# Fitting a nanobody to the helical face of an HPt domain

How can a binder cover nonpolar side chains when charged and polar groups lie right beside them? That was the problem posed by this mostly helical site on an HPt domain-containing protein, where leucine, valine and phenylalanine sat among acids, lysines and hydroxyl groups. Shielding nonpolar surface from water is favorable, but burying a polar group without a partner is costly.

Target sequence: MSEEFLRVAKKEVSDDISAIGNLLKTCSTDSDVQKTASEIEKHIHKIKGLAPMMGQVEIGEVAALLDTLLKLVVSGRKIDGIYETLCSSFDTMDKKINGLDSDMLSLRSQILQVHKSVLQ

Starting nanobody: EVQLVESGGRLVRTGGSLRLSCAASGLYLPFWDVSWFRQAPGKEREVVADISPDGSSTWHADFVKGRFTISRDNAKNTVYLQMNSLKPEDTAVYYCARPNPLRKGEYKHWGQGTQVTVSS

Residues are numbered sequentially along each chain, not by an antibody scheme. Each step altered the current lead, meaning the best design so far, in its binding loops (CDR1 to CDR3). All structures and binding effects were computed, not measured, and may be mistaken.

## 1. Serine in place of Phe31

Serine in place of Phe31, in CDR1, worsened predicted binding and was dropped. The ring had lain against target Glu84, Thr85, Ser88, Leu107, Gln110, Ile111 and Val114. The variant could not be placed reliably, but serine was presumably too small to cover that patch.

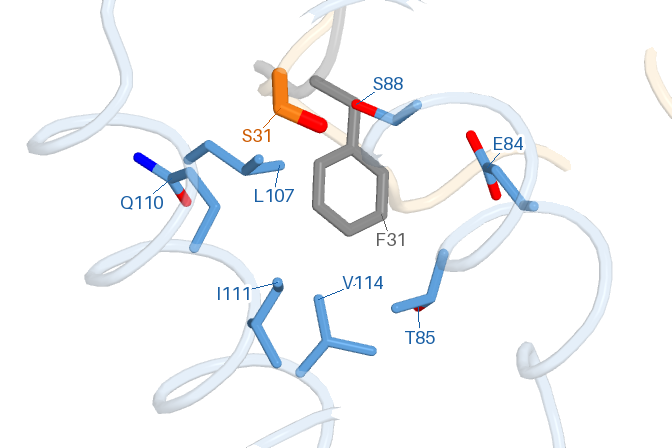
Serine (orange) in place of Phe31 (gray), overlaid on the earlier pose, with target residues including Ser88, Leu107 and Ile111 in blue. The close-ups each come from a single predicted structure, whose polar contacts are dashed; only those that persist from model to model count as bonds in the text.

## 2. Proline in place of Tyr28

According to the model, proline in place of Tyr28, in CDR1, likely diminished binding greatly, so the lead stayed. Tyrosine had touched target Gln110 and Val114, hydrogen-bonding to Gln110 and, through its backbone, to target Glu84. No dependable pose emerged. Proline lacks both an aromatic ring and a backbone NH, and either loss could have mattered.

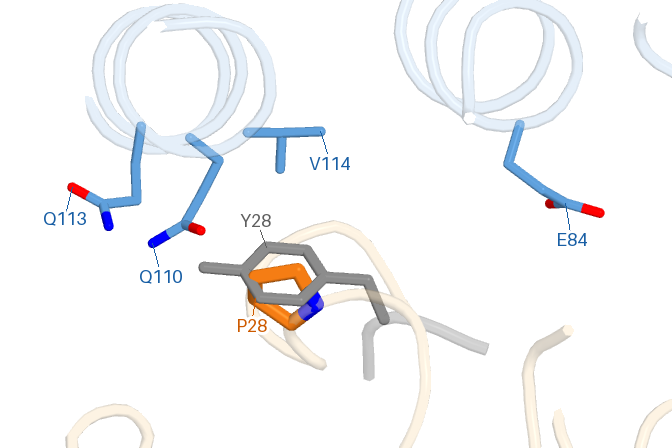
Proline in place of Tyr28, with target Glu84, Gln110 and Val114.

## 3. Tyrosine in place of Phe31

The variant with tyrosine in place of Phe31 probably bound better, as modelled, and became the current lead. The ring kept most of its neighbors and gained a hydrogen bond to target Thr85. That bond may have outweighed losing contact with target Ile111 and the backbone hydrogen bond to target Ser88.

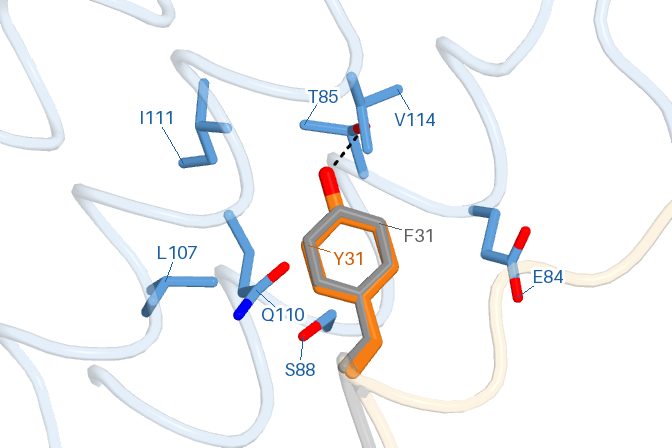
Tyrosine in place of Phe31, with target Thr85, Ser88 and Ile111.

## 4. Methionine in place of Tyr28

Built from the new lead, the variant with methionine in place of Tyr28 was predicted to be much weaker and was discarded. Where tyrosine had rested on target Gln110 and Val114, methionine only grazed Val114. Binder Tyr31 also lost target Glu84 and Thr85, suggesting that the ring at 28 helped seat the loop.

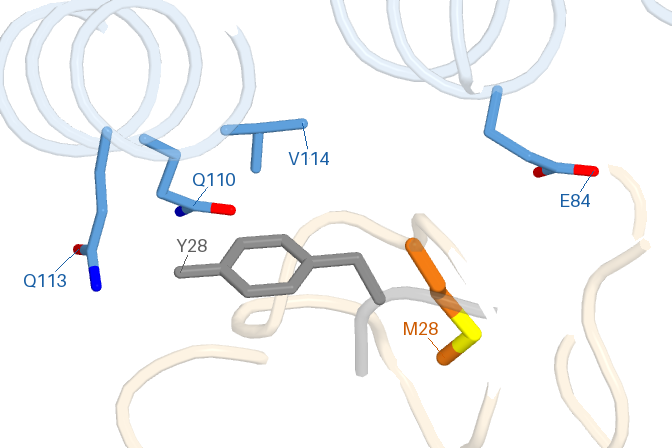
Methionine in place of Tyr28, with target Gln110 and Val114.

## 5. Phenylalanine in place of Trp32

With phenylalanine in place of Trp32, in CDR1, computed binding worsened sharply, and the lead stood. Tryptophan had hydrogen-bonded to target Glu84 and contacted target Cys87 and Ser88. The variant's placement was uncertain, but its smaller ring, which has no NH to donate, offered a plausible cause.

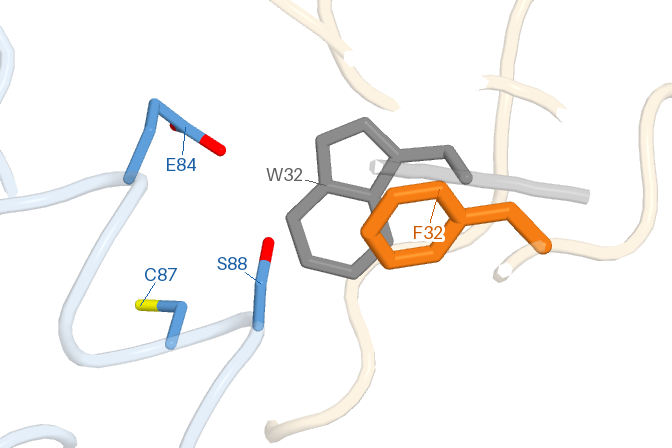
Phenylalanine in place of Trp32, with target Glu84, Cys87 and Ser88.

## 6. Aspartate in place of Tyr28

The model indicated that aspartate in place of Tyr28 likely weakened binding severely, and it was not kept. No trustworthy pose resulted. A short acid would probably cover target Gln110 and Val114 poorly and might be repelled by target Glu84.

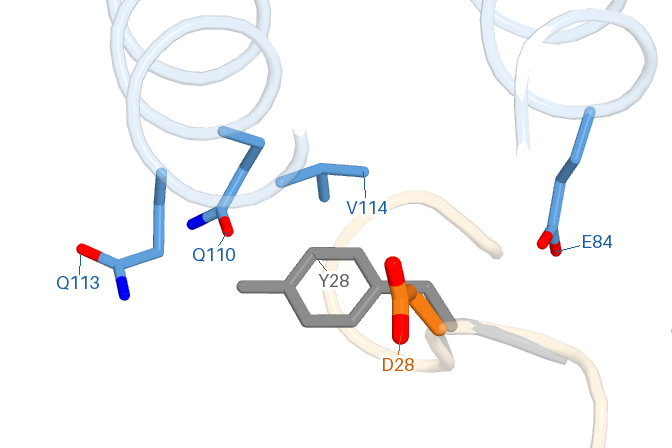
Aspartate in place of Tyr28, overlaid on the earlier pose, with target Glu84, Gln110 and Val114.

## 7. Arginine in place of Lys104

The variant with arginine in place of Lys104, in CDR3, was predicted to bind better and became the current lead. Lysine had made no lasting contact, whereas arginine formed a salt bridge with target Asp94. Both are positive, so the gain likely reflected arginine's reach and its broad, hydrogen-bonding guanidinium group.

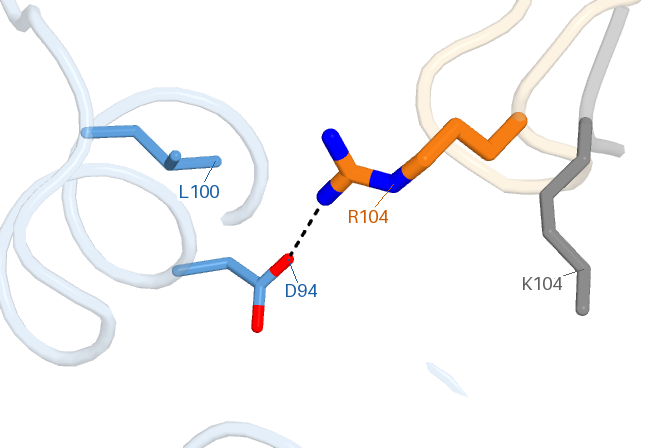
Arginine in place of Lys104, with target Asp94 and Leu100.

## 8. Phenylalanine in place of Tyr28, tyrosine in place of Leu102

Phenylalanine in place of Tyr28 and tyrosine in place of Leu102 made a much weaker predicted binder, and neither was retained. The first removed a hydroxyl from a residue hydrogen-bonded to target Gln110. The second enlarged a CDR3 residue nestled against target Leu24, Lys25 and Phe90. Without a reliable pose or separate tests, blame could not be divided.

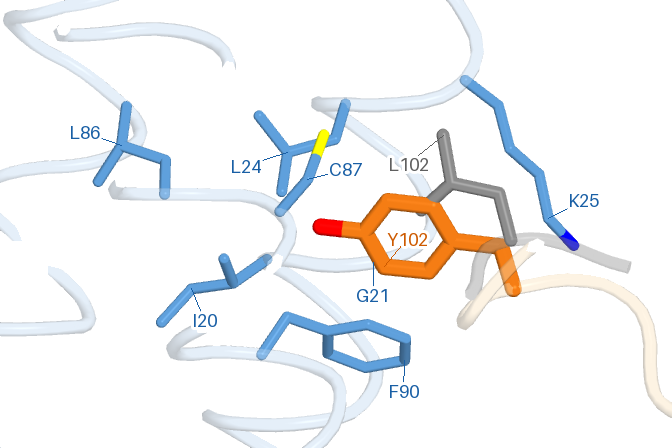
Tyrosine in place of Leu102, overlaid on the earlier pose, with target Leu24, Lys25 and Phe90.

## 9. Histidines in place of Tyr31 and Trp32

Histidines in place of Tyr31 and Trp32 worsened modelled binding greatly and were set aside. The old rings had spanned target residues from Glu84 to Val114, hydrogen-bonding to Thr85 and Glu84 respectively. No clear pose was found; perhaps the smaller, more polar rings together covered too little.

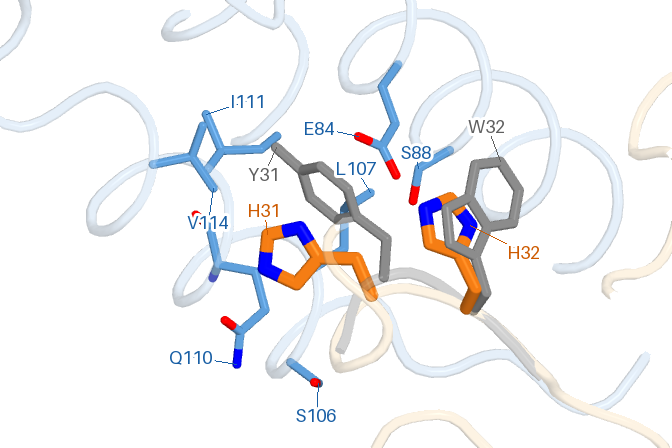
Histidines in place of Tyr31 and Trp32, overlaid on the earlier pose, with target Glu84, Ser88 and Leu107.

## 10. Phenylalanine in place of Tyr31, asparagine in place of Asp54

By the model's account, phenylalanine in place of Tyr31 with asparagine in place of Asp54 likely enhanced binding, and both entered the current lead. Phenylalanine gave up the hydrogen bond to target Thr85 but recovered target Ile111 and the backbone bond to target Ser88. In CDR2, Asp54 had sat near the similarly charged target Asp103, to which neutral asparagine now hydrogen-bonded. Relieved repulsion was a plausible contributor, though asparagine was never tested alone.

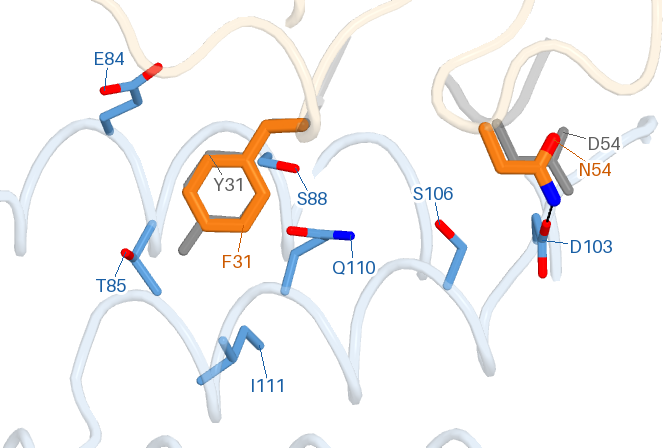
Phenylalanine in place of Tyr31 and asparagine in place of Asp54, with target Ser88, Asp103 and Ile111.

## 11. Arginine in place of Pro101, aspartate in place of Leu102

The variant with arginine in place of Pro101 and aspartate in place of Leu102 was expected to bind far worse and was dropped. In CDR3, proline had touched target Cys87 and Asp91, and leucine target Leu24, Lys25 and Phe90. The pose was unresolved, but burying charges on this partly nonpolar surface may have been costly.

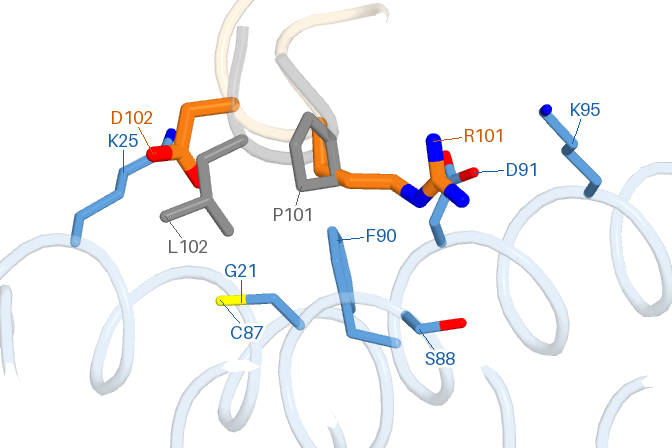
Arginine in place of Pro101 and aspartate in place of Leu102, overlaid on the earlier pose, with target Lys25, Phe90 and Asp91.

## 12. Phenylalanine in place of Leu29

Introducing phenylalanine in place of Leu29, in CDR1, gave a much weaker computed binder, leaving the lead unchanged. Neither residue steadily touched the target. However, binder Tyr28 lost its hydrogen bonds to target Glu84 and Gln110 and engaged target Gly81, suggesting that the bulkier ring reshaped the loop.

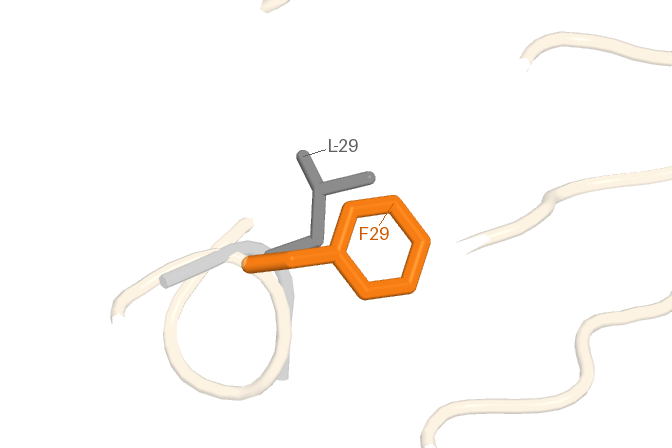
Phenylalanine in place of Leu29, with no target residue near enough to draw.

## 13. Histidine in place of Leu27, tryptophan in place of Leu102

With histidine in place of Leu27 and tryptophan in place of Leu102, predicted binding fell steeply, and both were discarded. In CDR1, Leu27 had brushed target Glu84, while histidine met target Val114. Tryptophan added target Gly21 and Cys87 to leucine's contacts. Yet binder Tyr28 lost its hydrogen bonds to target Glu84 and Gln110, possibly outweighing these gains. Either change could have been responsible.

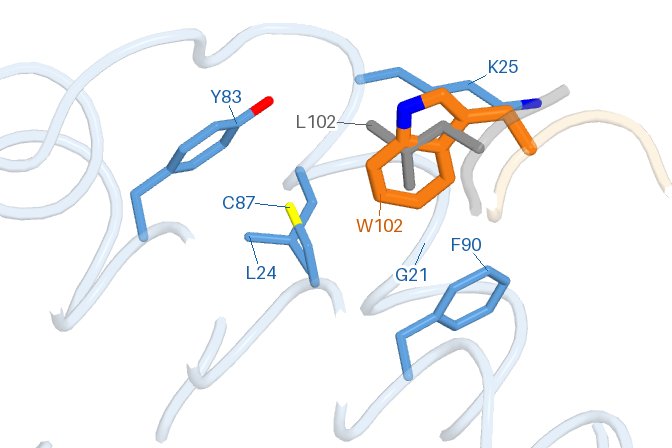
Tryptophan in place of Leu102, with target Gly21, Leu24, Cys87 and Phe90.

## 14. Phenylalanine in place of Trp32, revisited

In this later lead, the model suggested that phenylalanine in place of Trp32 diminished binding, so tryptophan stayed. Phenylalanine touched target Glu84 and Ser88 but lost the Glu84 hydrogen bond and contact with target Cys87. Neighboring CDR1 contacts also slipped, and a new salt bridge from binder Arg98 to target Glu84 apparently did not compensate.

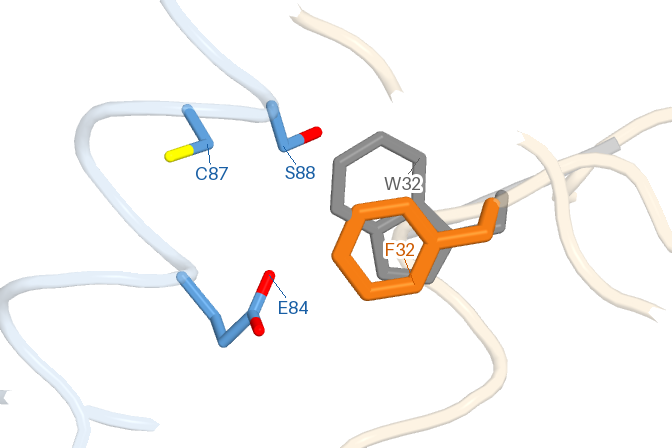
Phenylalanine in place of Trp32, with target Glu84, Cys87 and Ser88.

## 15. Phenylalanine in place of Pro30

The variant with phenylalanine in place of Pro30, in CDR1, probably bound far worse, as computed, and was not kept. Proline had touched only target Gln110; phenylalanine added a backbone hydrogen bond there and reached target Gln113 and Val114. Binder Tyr28, however, again lost its hydrogen bonds, perhaps because the new ring displaced it or the loop needed proline's stiffness.

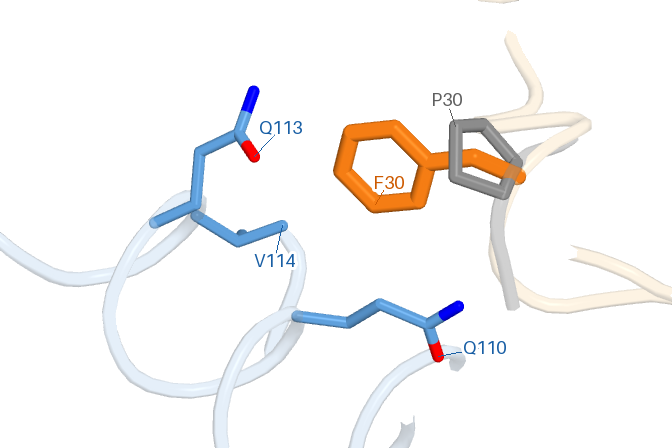
Phenylalanine in place of Pro30, with target Gln110, Gln113 and Val114.

## 16. Proline in place of Tyr28, revisited

Rebuilt from the current lead, the variant with proline in place of Tyr28 was again predicted to be much weaker and was dropped. Of tyrosine's partners, proline kept only target Val114. Binder Trp32 also lost target Glu84 and Cys87, consistent with a disturbance spreading along CDR1.

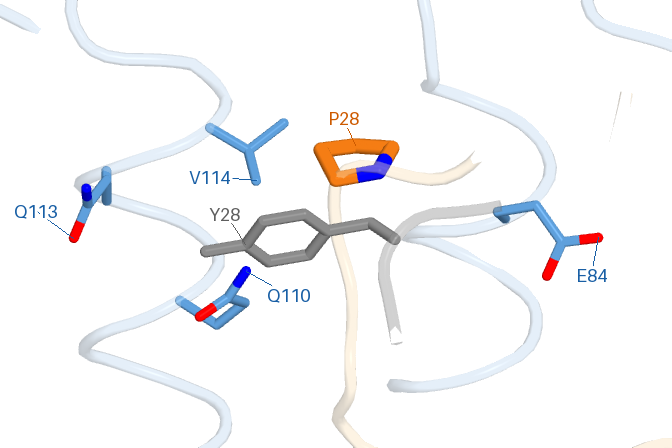
Proline in place of Tyr28, with target Glu84, Gln110 and Val114.

## 17. Histidine in place of Leu102

Histidine in place of Leu102 worsened predicted binding greatly, so leucine remained. Histidine kept target Leu24 and Lys25 and gained target Gly21, but no longer touched target Phe90. Its polarity may have suited this patch poorly, although the modest contact changes did not fully explain so large a drop.

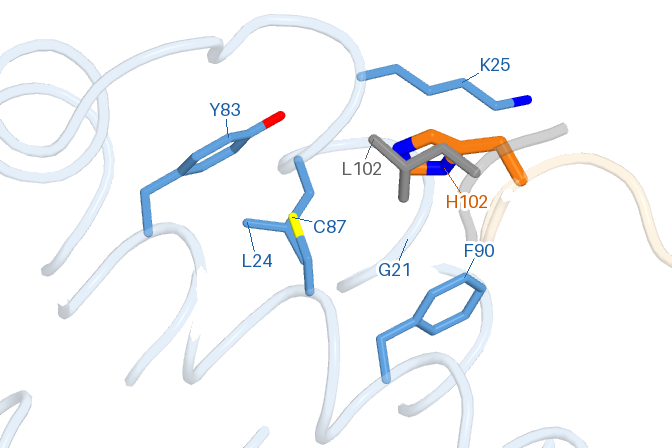
Histidine in place of Leu102, with target Gly21, Leu24, Lys25 and Phe90.

## What the predictions favored

The best design came from step 10 and was predicted to bind far better than the start. It carried asparagine in place of Asp54 and arginine in place of Lys104, with position 31 back at phenylalanine.

Final nanobody: EVQLVESGGRLVRTGGSLRLSCAASGLYLPFWDVSWFRQAPGKEREVVADISPNGSSTWHADFVKGRFTISRDNAKNTVYLQMNSLKPEDTAVYYCARPNPLRRGEYKHWGQGTQVTVSS

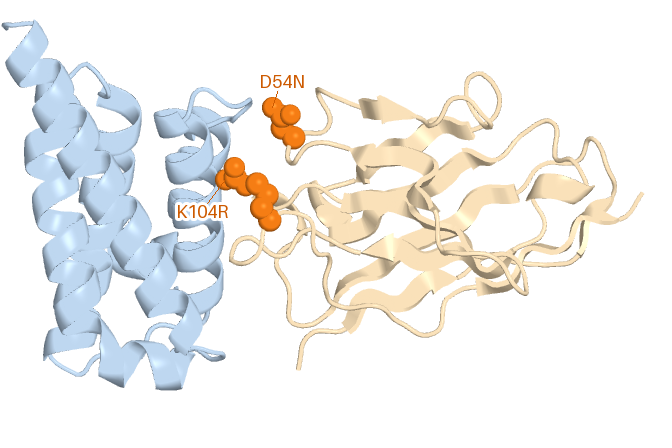
The final complex, with the target pale blue, the binder pale orange and side chains that differ from the start as orange spheres.

The predictions favored an aromatic CDR1 at the heart of the interface: tyrosine at 28 against target Gln110 and Val114, phenylalanine or tyrosine at 31 between target Ser88 and Leu107, and tryptophan at 32 hydrogen-bonded to target Glu84. In CDR3, they favored keeping Pro101 and Leu102, the latter against target Leu24 and Phe90. Around these, the preferred design matched polar partners, pairing binder Asp33, Asn54 and Arg104 with target Lys95, Asp103 and Asp94 respectively.

They argued against shrinking the CDR1 rings, against polar or charged side chains at binder position 102 and, more tentatively, against an acid facing target Asp103. Bulky rings at binder positions 29 and 30 were also disfavored, and there, added contacts brought no net benefit when Tyr28 lost its original hydrogen bonds.